# Minibinder design against a Microbacterium DUF2188 protein

The target is a DUF2188 domain-containing protein from Microbacterium.

Target sequence: MRHPYEVTAFVERGWWLVHAVDVGAQVRVSTLAEVESAARELYARRLGMKLADVAVTIQVYRSTPAAVIRARWIGRVRR

Starting binder sequence: MSPEEEREELREILLRLVDTFKAVVRESDMSERRRRRFMRKLDQTRELVVEKNNLHNAFIKIISIYVQLKKRYPEVLERQLRKFRAAQ

A model of the two together, with the target as the first chain:
Amino acid sequence: MRHPYEVTAFVERGWWLVHAVDVGAQVRVSTLAEVESAARELYARRLGMKLADVAVTIQVYRSTPAAVIRARWIGRVRR
Amino acid sequence: MSPEEEREELREILLRLVDTFKAVVRESDMSERRRRRFMRKLDQTRELVVEKNNLHNAFIKIISIYVQLKKRYPEVLERQLRKFRAAQ
């Protein structure tokens, strides 16, 4: 469990988009509380691992992917 | 400010970020296998933007690549992002 798998989670239209970065897979869940368990299950399934052996590191974004790009790398609002 | 203008701004930013992250990959101390993997992901991101006009998936992919580069090569990434911001 030394090298946890990467996860990103975004808010989109009333749900959470969970992205298993290292395997390029996605799943949607209704609540933030479901993100970690869904991500671990997705990795376990894709990698053929026991759920107990899957550790994840999660980056949570409380906005859409487009909004993240705008806020983080454009960084301006027109005046 | 139209949605079309906003979309074009985001397209331009995505393409500039691809170039910036390619510079990070070229300058970072990584295995050749890892270098090829990142370059492939960046080329796929550019294809999503240019060939497929699929900005949504390109946004997700560029953020994913950012997360991995920040974890492994934070100093090189920060240097290149400073150049990116200065070029605006």
């Amino acid at each position: 469990m030394r090298h946890p798998y990467e996860v990103t989670a975004f808010v989109e239209r009333g749900w959470w988009l969970v992205h298993a970065v290292d395997v390029g897979a996605q799943v949607r869940v209704s609540t933030l509380a479901e993100v970690e368990s869904a991500a671990r299950e997705l990795y376990a399934r894709r990698l053929g691992m026991k759920l107990a052996d899957v550790a994840v590191t999660i980056q949570v974004y409380r906005s859409t992917p487009a909004a993240v790009i705008r806020a983080r790398w454009i960084g301006r609002v027109r005046r | 400010m139209s949605p079309e203008e906003e979309r074009e701004e985001l397209r331009e930013i995505l393409l500039r970020l691809v170039d910036t992250f390619k510079a990070v990959v070229r300058e970072s101390d990584m295995s050749e296998r890892r270098r090829r993997r990142f370059m492939r992901k960046l080329d796929q991101t550019r294809e999503l933007v240019v060939e497929k006009n699929n900005l949504h998936n390109a946004f997700i992919k560029i953020i994913s690549i950012y997360v991995q580069l920040k974890k492994r090569y934070p100093e090189v990434l920060e240097r290149q992002l400073r150049k990116f911001r200065a070029a605006q």

All structures and binding effects described here are computed predictions, not laboratory measurements.

## Binder helix 3 near the target's Pro65

The first candidate combines Ala23Glu and His56Arg, and ranks worse than the starting design. In the binder, Ala23 has no lasting target contact, while His56, on helix 3, rests against the target's Pro65. The mutant cannot be placed on the target with confidence, so contacts cannot explain the predicted loss. The starting sequence remains the working design.

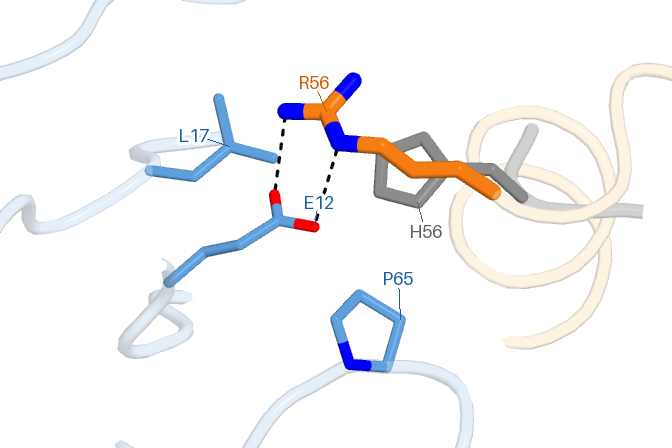
His56Arg near target Glu12, Leu17 and Pro65, with the old side chain gray, the new one orange and target residues blue. Dashes in these pictures mark polar contacts in a single prediction; some don't hold up in repeat predictions, and the text doesn't count them.

Phe38Tyr with Phe59Ser brings a large predicted gain. Binder position 38, on helix 2, makes no stable target contact with either side chain. Phe59 lies across the target's Pro65, Ala66 and Ile69, whereas the small serine touches only Pro65. Binder Leu10 and Leu14 now reach Ile69, and binder Glu6 trades its salt bridge with target Arg70 for a backbone hydrogen bond. Removing the ring may let helix 1 settle closer, although neither mutation is tested alone. Both enter the working design.

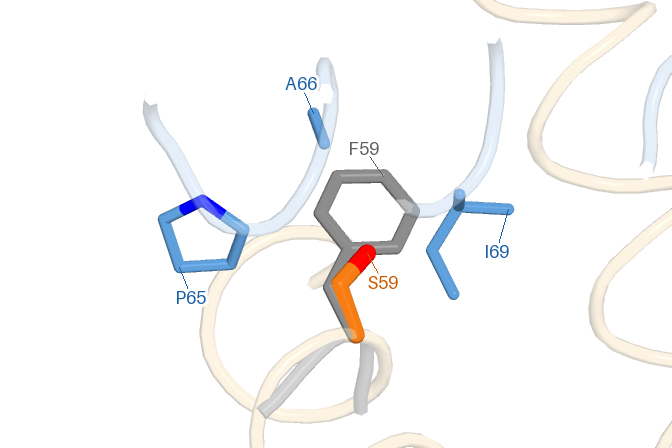
Phe59Ser beside target Pro65, Ala66 and Ile69.

His56Arg, now on its own, is predicted to boost binding. In the working design, the histidine touches the target's Pro65 and Glu12 and hydrogen-bonds to the latter. Arginine forms a salt bridge with Glu12, which plausibly outweighs its proximity to the target's positive Arg28. The mutation is kept. Its earlier showing could reflect either Ala23Glu or the different background.

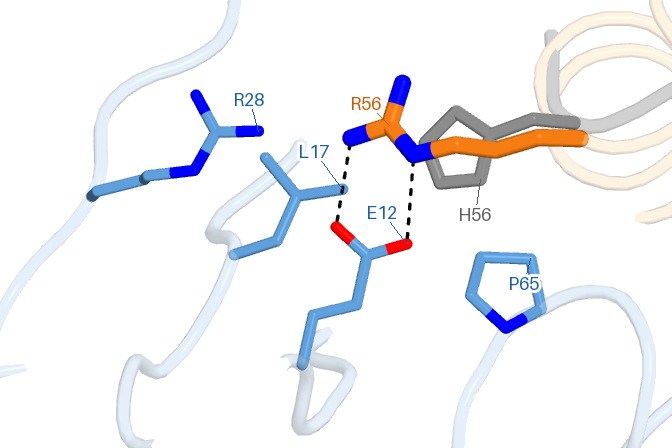
His56Arg among target Glu12, Leu17, Arg28 and Pro65.

## Binder helix 3 along the target's strands

Pairing Glu9Gln with Ile60Thr produces a large predicted loss. On binder helix 1, glutamine lies against the target's Ile74 just as glutamate does. On helix 3, Ile60 touches the target's His19 and Pro65, but threonine retains only His19, and binder Ser64 loses its hydrogen bond to that histidine. A smaller, more polar side chain probably suits this site poorly, though the pairing leaves the cause uncertain. Neither mutation is kept.

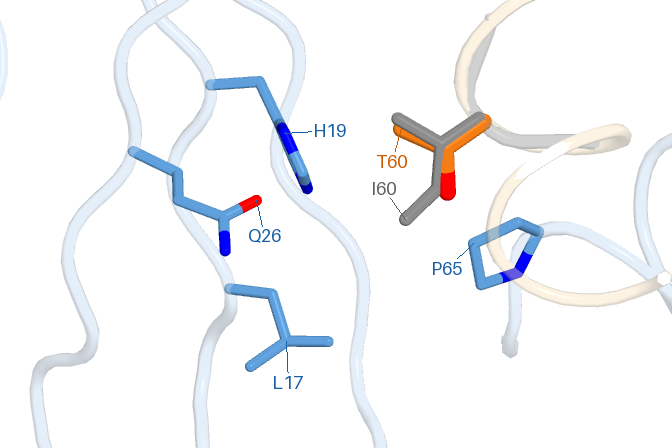
Ile60Thr with target Leu17, His19, Gln26 and Pro65.

Arg7Trp together with Ile63Phe ranks far worse than the working design. Binder Arg7 only grazes target Arg70, and tryptophan finds no lasting partner. Binder Ile63 nestles among the target's Phe10, Tyr61, Pro65, Val68 and Ile69, a largely hydrophobic pocket between strands and helix. Phenylalanine reaches target Thr8 and Trp73 but leaves Pro65, while binder Leu14 and Leu17 both lose Ile69. The ring may be bulky enough to shift the surrounding packing, but the tryptophan could also contribute. The pair is discarded.

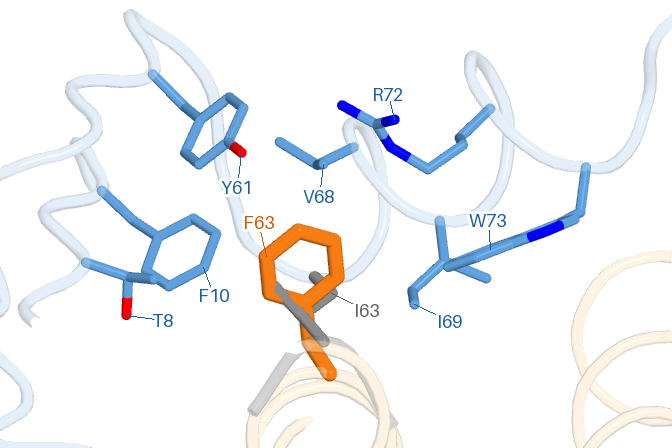
Ile63Phe amid target Thr8, Phe10, Tyr61, Val68, Ile69 and Trp73.

A predicted gain follows from Ser64Gly with Arg72Tyr, both on binder helix 3. Ser64 hydrogen-bonds to the target's His19 and touches Val21, whereas glycine only brushes Val21. Binder Arg72 has little contact beyond a light touch on target Asp22, but tyrosine lies against the target's His3 and hydrogen-bonds to it. Binder Lys71 loses a hydrogen bond to the backbone of target Pro4. The new His3 contact may help, or glycine may allow a closer fit, and this candidate cannot separate the two. Both mutations are carried forward.

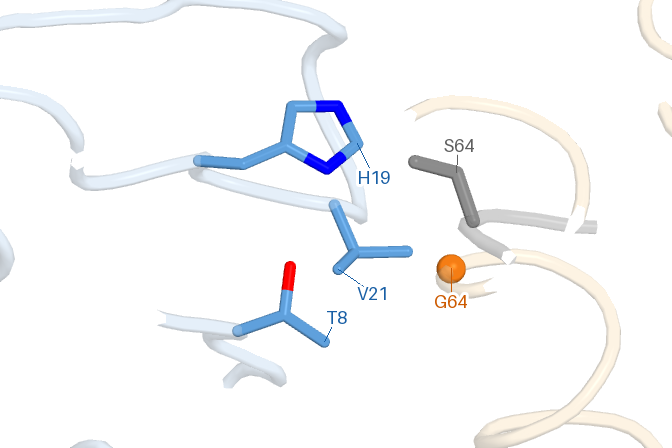
Ser64Gly facing target Thr8, His19 and Val21.

Leu10Gln with Ile60Ser is predicted to diminish binding greatly. Binder Leu10 rests on the target's Ile69 and Arg70, while glutamine contacts Ala66 and Ile69, and binder Glu6 loses its backbone hydrogen bond to Arg70. Ile60 by now covers the target's Phe10, Leu17, His19 and Pro65. Serine keeps Pro65 and hydrogen-bonds to His19, but gives up Phe10 and Leu17. Both mutations put polar groups against nonpolar surface, so either could be costly, although the result echoes the candidate carrying Ile60Thr. The working design stays as it is.

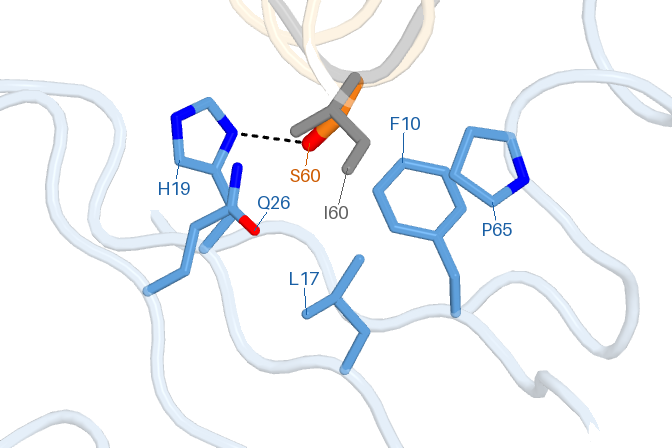
Ile60Ser with target Phe10, Leu17, His19 and Pro65.

## Binder helices 1 and 3 around the target's helix

Glu9Gln returns with Asn57Leu, and predicted binding is essentially unchanged. Binder Glu9 touches the target's Ile74 and now forms a salt bridge with Arg76. Glutamine keeps Ile74 and hydrogen-bonds to target Arg70 instead. Binder Asn57 hydrogen-bonds to target Gln26, which leucine scarcely reaches. Neither mutation is adopted, but the tolerance for Glu9Gln here points toward Ile60Thr as the cause of the earlier predicted loss.

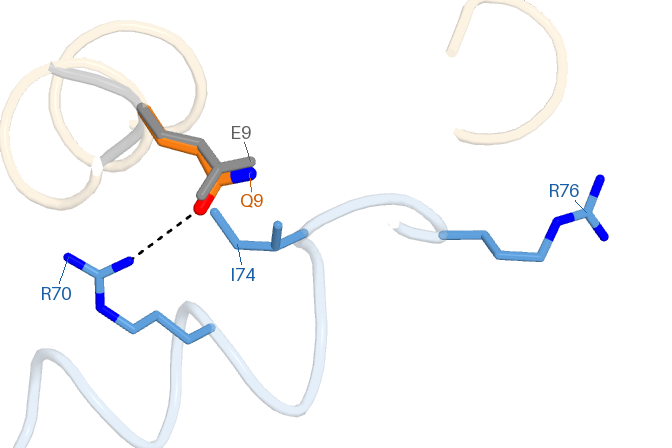
Glu9Gln near target Arg70, Ile74 and Arg76.

Ile63Leu ranks level with the working design. Like the binder's isoleucine, leucine contacts the target's Phe10, Pro65, Val68 and Ile69, and it exchanges Tyr61 for Trp73. The pocket seems to accept a different shape when size and aliphatic character are preserved. Ile63 stays.

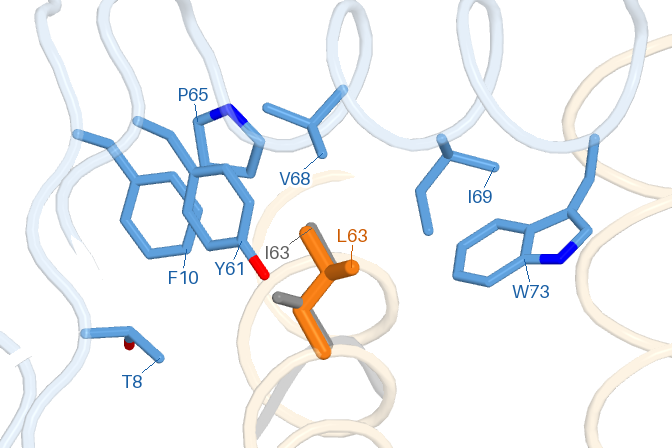
Ile63Leu among target Phe10, Tyr61, Pro65, Val68, Ile69 and Trp73.

Little changes in the prediction when Leu14Ala is combined with Gln68His. Shortening binder Leu14 removes its contact with target Ile69. At binder position 68, histidine preserves glutamine's hydrogen bond to target Asp22 but no longer lies against Val21. Both lost contacts appear dispensable, perhaps because other binder residues also cover Ile69 and the Asp22 bond survives. The pair is not adopted.

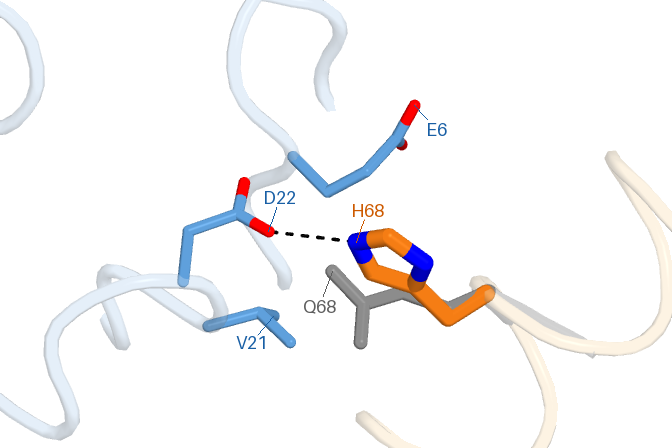
Gln68His beside target Glu6, Val21 and Asp22.

Glu9Pro with Ile13Val gives neither a predicted gain nor a loss. Proline abandons binder Glu9's contacts with target Ile74 and Arg76, and binder Glu6 loses its backbone hydrogen bond to Arg70. Valine keeps Ile13's contact with Ile74 and adds the target's Trp73, while binder Arg7 also reaches Ile74. Proline usually strains a helix, so this tolerance may reflect its position near the start of helix 1, or compensation from the new packing. Neither mutation is retained.

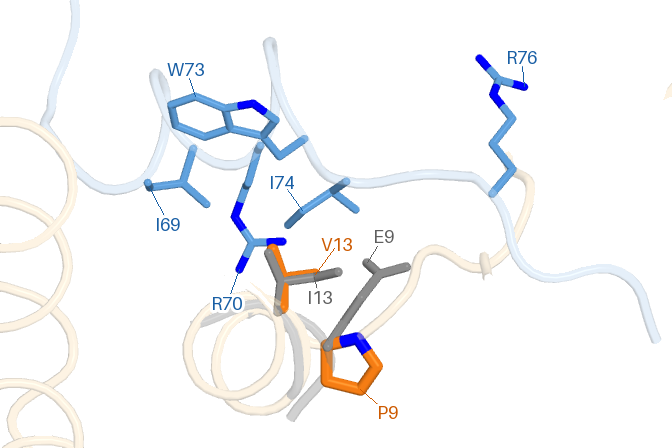
Glu9Pro and Ile13Val near target Ile69, Arg70, Trp73, Ile74 and Arg76.

Glu6Met has no appreciable effect on predicted binding. The binder's glutamate makes a backbone hydrogen bond with target Arg70, whereas methionine lies against that arginine. A negative charge seems unnecessary here, which fits the earlier disappearance of this position's salt bridge in a better-ranked design. The binder keeps Glu6.

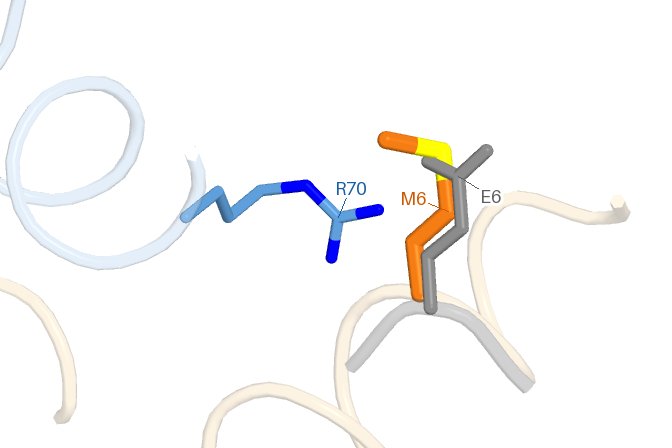
Glu6Met next to target Arg70.

## Contacts along the length of binder helix 3

The candidate carrying Leu14Glu and Arg56Asn ranks about the same as the working design. Glutamate at binder position 14 makes only glancing contact with target Ile69, again suggesting that Leu14 matters little. Asparagine barely reaches the target's Glu12 and Pro65, losing Arg56's salt bridge but also its like-charge approach to target Arg28. These effects might offset each other. Although arginine ranks above histidine, its salt bridge does not appear essential. Both mutations are set aside.

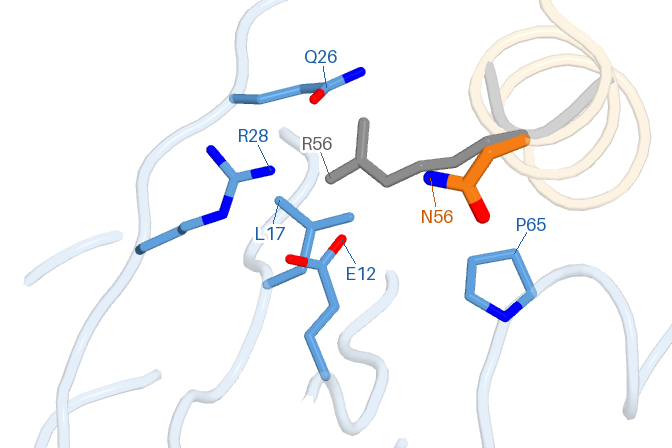
Arg56Asn near target Glu12, Leu17, Gln26, Arg28 and Pro65.

With Ile60Val, predicted binding holds steady. Valine keeps the target's Phe10, His19 and Pro65 but loses Leu17, which binder Arg56 now touches while also hydrogen-bonding to target Gln26. The comparison with threonine is instructive, because the two have nearly the same shape and differ by a methyl group versus a hydroxyl. That suggests nonpolar character matters more here than isoleucine's full length, although threonine is tested only in a pair and on an earlier background. Ile60 remains.

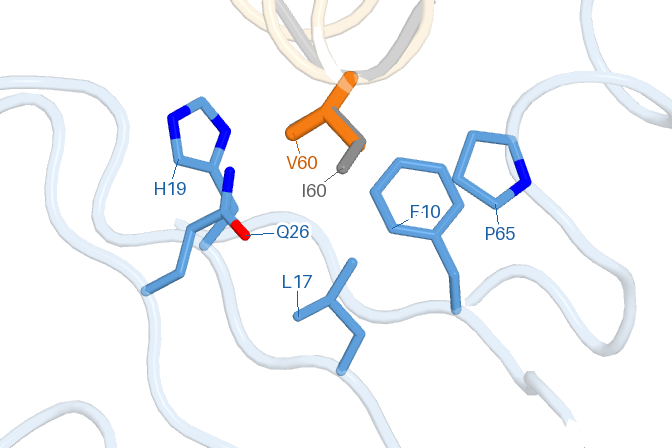
Ile60Val with target Phe10, Leu17, His19, Gln26 and Pro65.

Combining Asn57Leu and Tyr66His leaves the ranking much as it is. Leucine again gives up binder Asn57's hydrogen bond to target Gln26. Binder Tyr66 hydrogen-bonds to the target's Arg72 and rests on Trp73. Histidine does both and also packs against Arg72, while binder Leu81 gains contact with Trp73. Either polar ring seems able to fill this role, and the working design is unchanged.

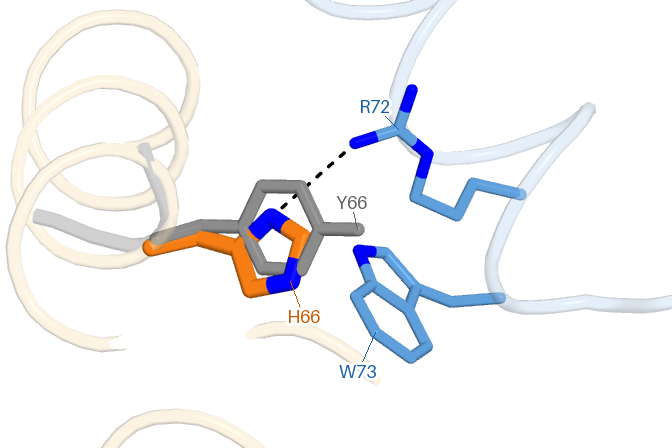
Tyr66His against target Arg72 and Trp73.

Lys71Glu is predicted to be roughly neutral. The binder's lysine forms a salt bridge with the target's Glu6, and the mutation puts two negative charges close together instead. The contacts would suggest a penalty and do not explain its absence, though water can screen charges at an interface's edge. Lys71 is retained.

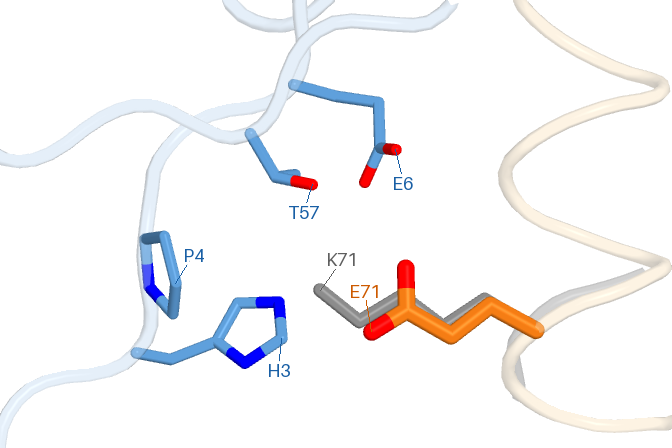
Lys71Glu near target His3, Pro4, Glu6 and Thr57.

Glu9Arg with Tyr72Phe makes no clear difference to predicted binding. Arginine keeps binder Glu9's contact with target Ile74 and replaces the Arg76 salt bridge with a hydrogen bond to the backbone of target Gly75. Binder Glu6 loses its backbone bond to Arg70, and phenylalanine at binder position 72 has no lasting contact with target His3. Unless the mutations compensate for each other, the His3 contact is dispensable, which cautions against crediting it for the earlier predicted gain. Neither is carried forward.

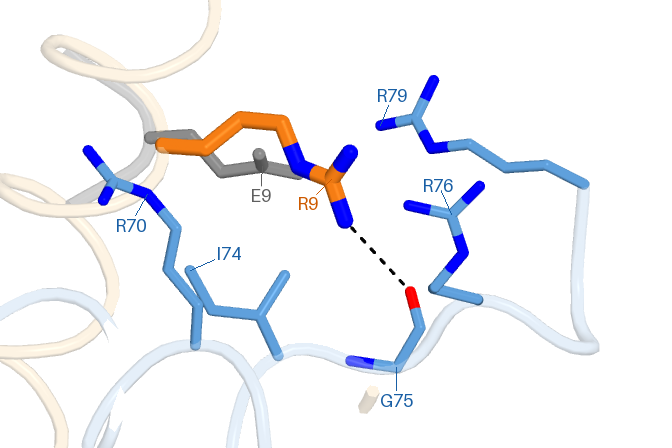
Glu9Arg among target Arg70, Ile74, Gly75, Arg76 and Arg79.

## The whole interface

The best design carries Phe38Tyr, His56Arg, Phe59Ser, Ser64Gly and Arg72Tyr. It ranks far better than the starting design, and its interface is predicted with confidence.

Final binder sequence: MSPEEEREELREILLRLVDTFKAVVRESDMSERRRRRYMRKLDQTRELVVEKNNLRNASIKIIGIYVQLKKYYPEVLERQLRKFRAAQ

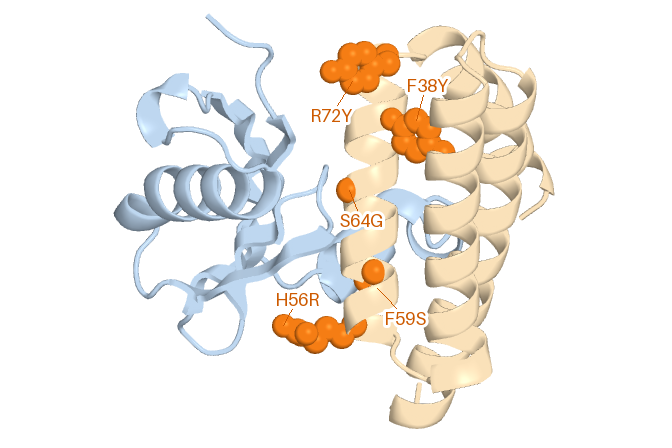
The final complex, with the target pale blue, the binder pale orange and side chains that differ from the start shown as orange spheres.

The predictions favor a hydrophobic center on binder helix 3. Position 60 suits isoleucine or valine against the target's Phe10, His19 and Pro65, and position 63 suits isoleucine or leucine against Phe10, Pro65, Val68 and Ile69. Binder Leu10, Ile13 and Leu17 extend this packing over the target's Ile69, Trp73 and Ile74, while tyrosine or histidine at binder position 66 meets target Arg72 and Trp73. The better-ranked designs have small residues at binder positions 59 and 64, though each arrives with a second mutation.

Around this center, the predictions prefer arginine to histidine at binder position 56, opposite target Glu12, but tolerate substitutions at binder positions 6, 9, 14, 57, 68 and 71 without a gain. They argue against small polar residues at binder position 60 and, more tentatively, a large aromatic ring at 63 or a polar residue at 10, with all of these warnings resting on paired mutations. Overall, they favor well-fitted nonpolar packing over any single hydrogen bond or salt bridge at the edge.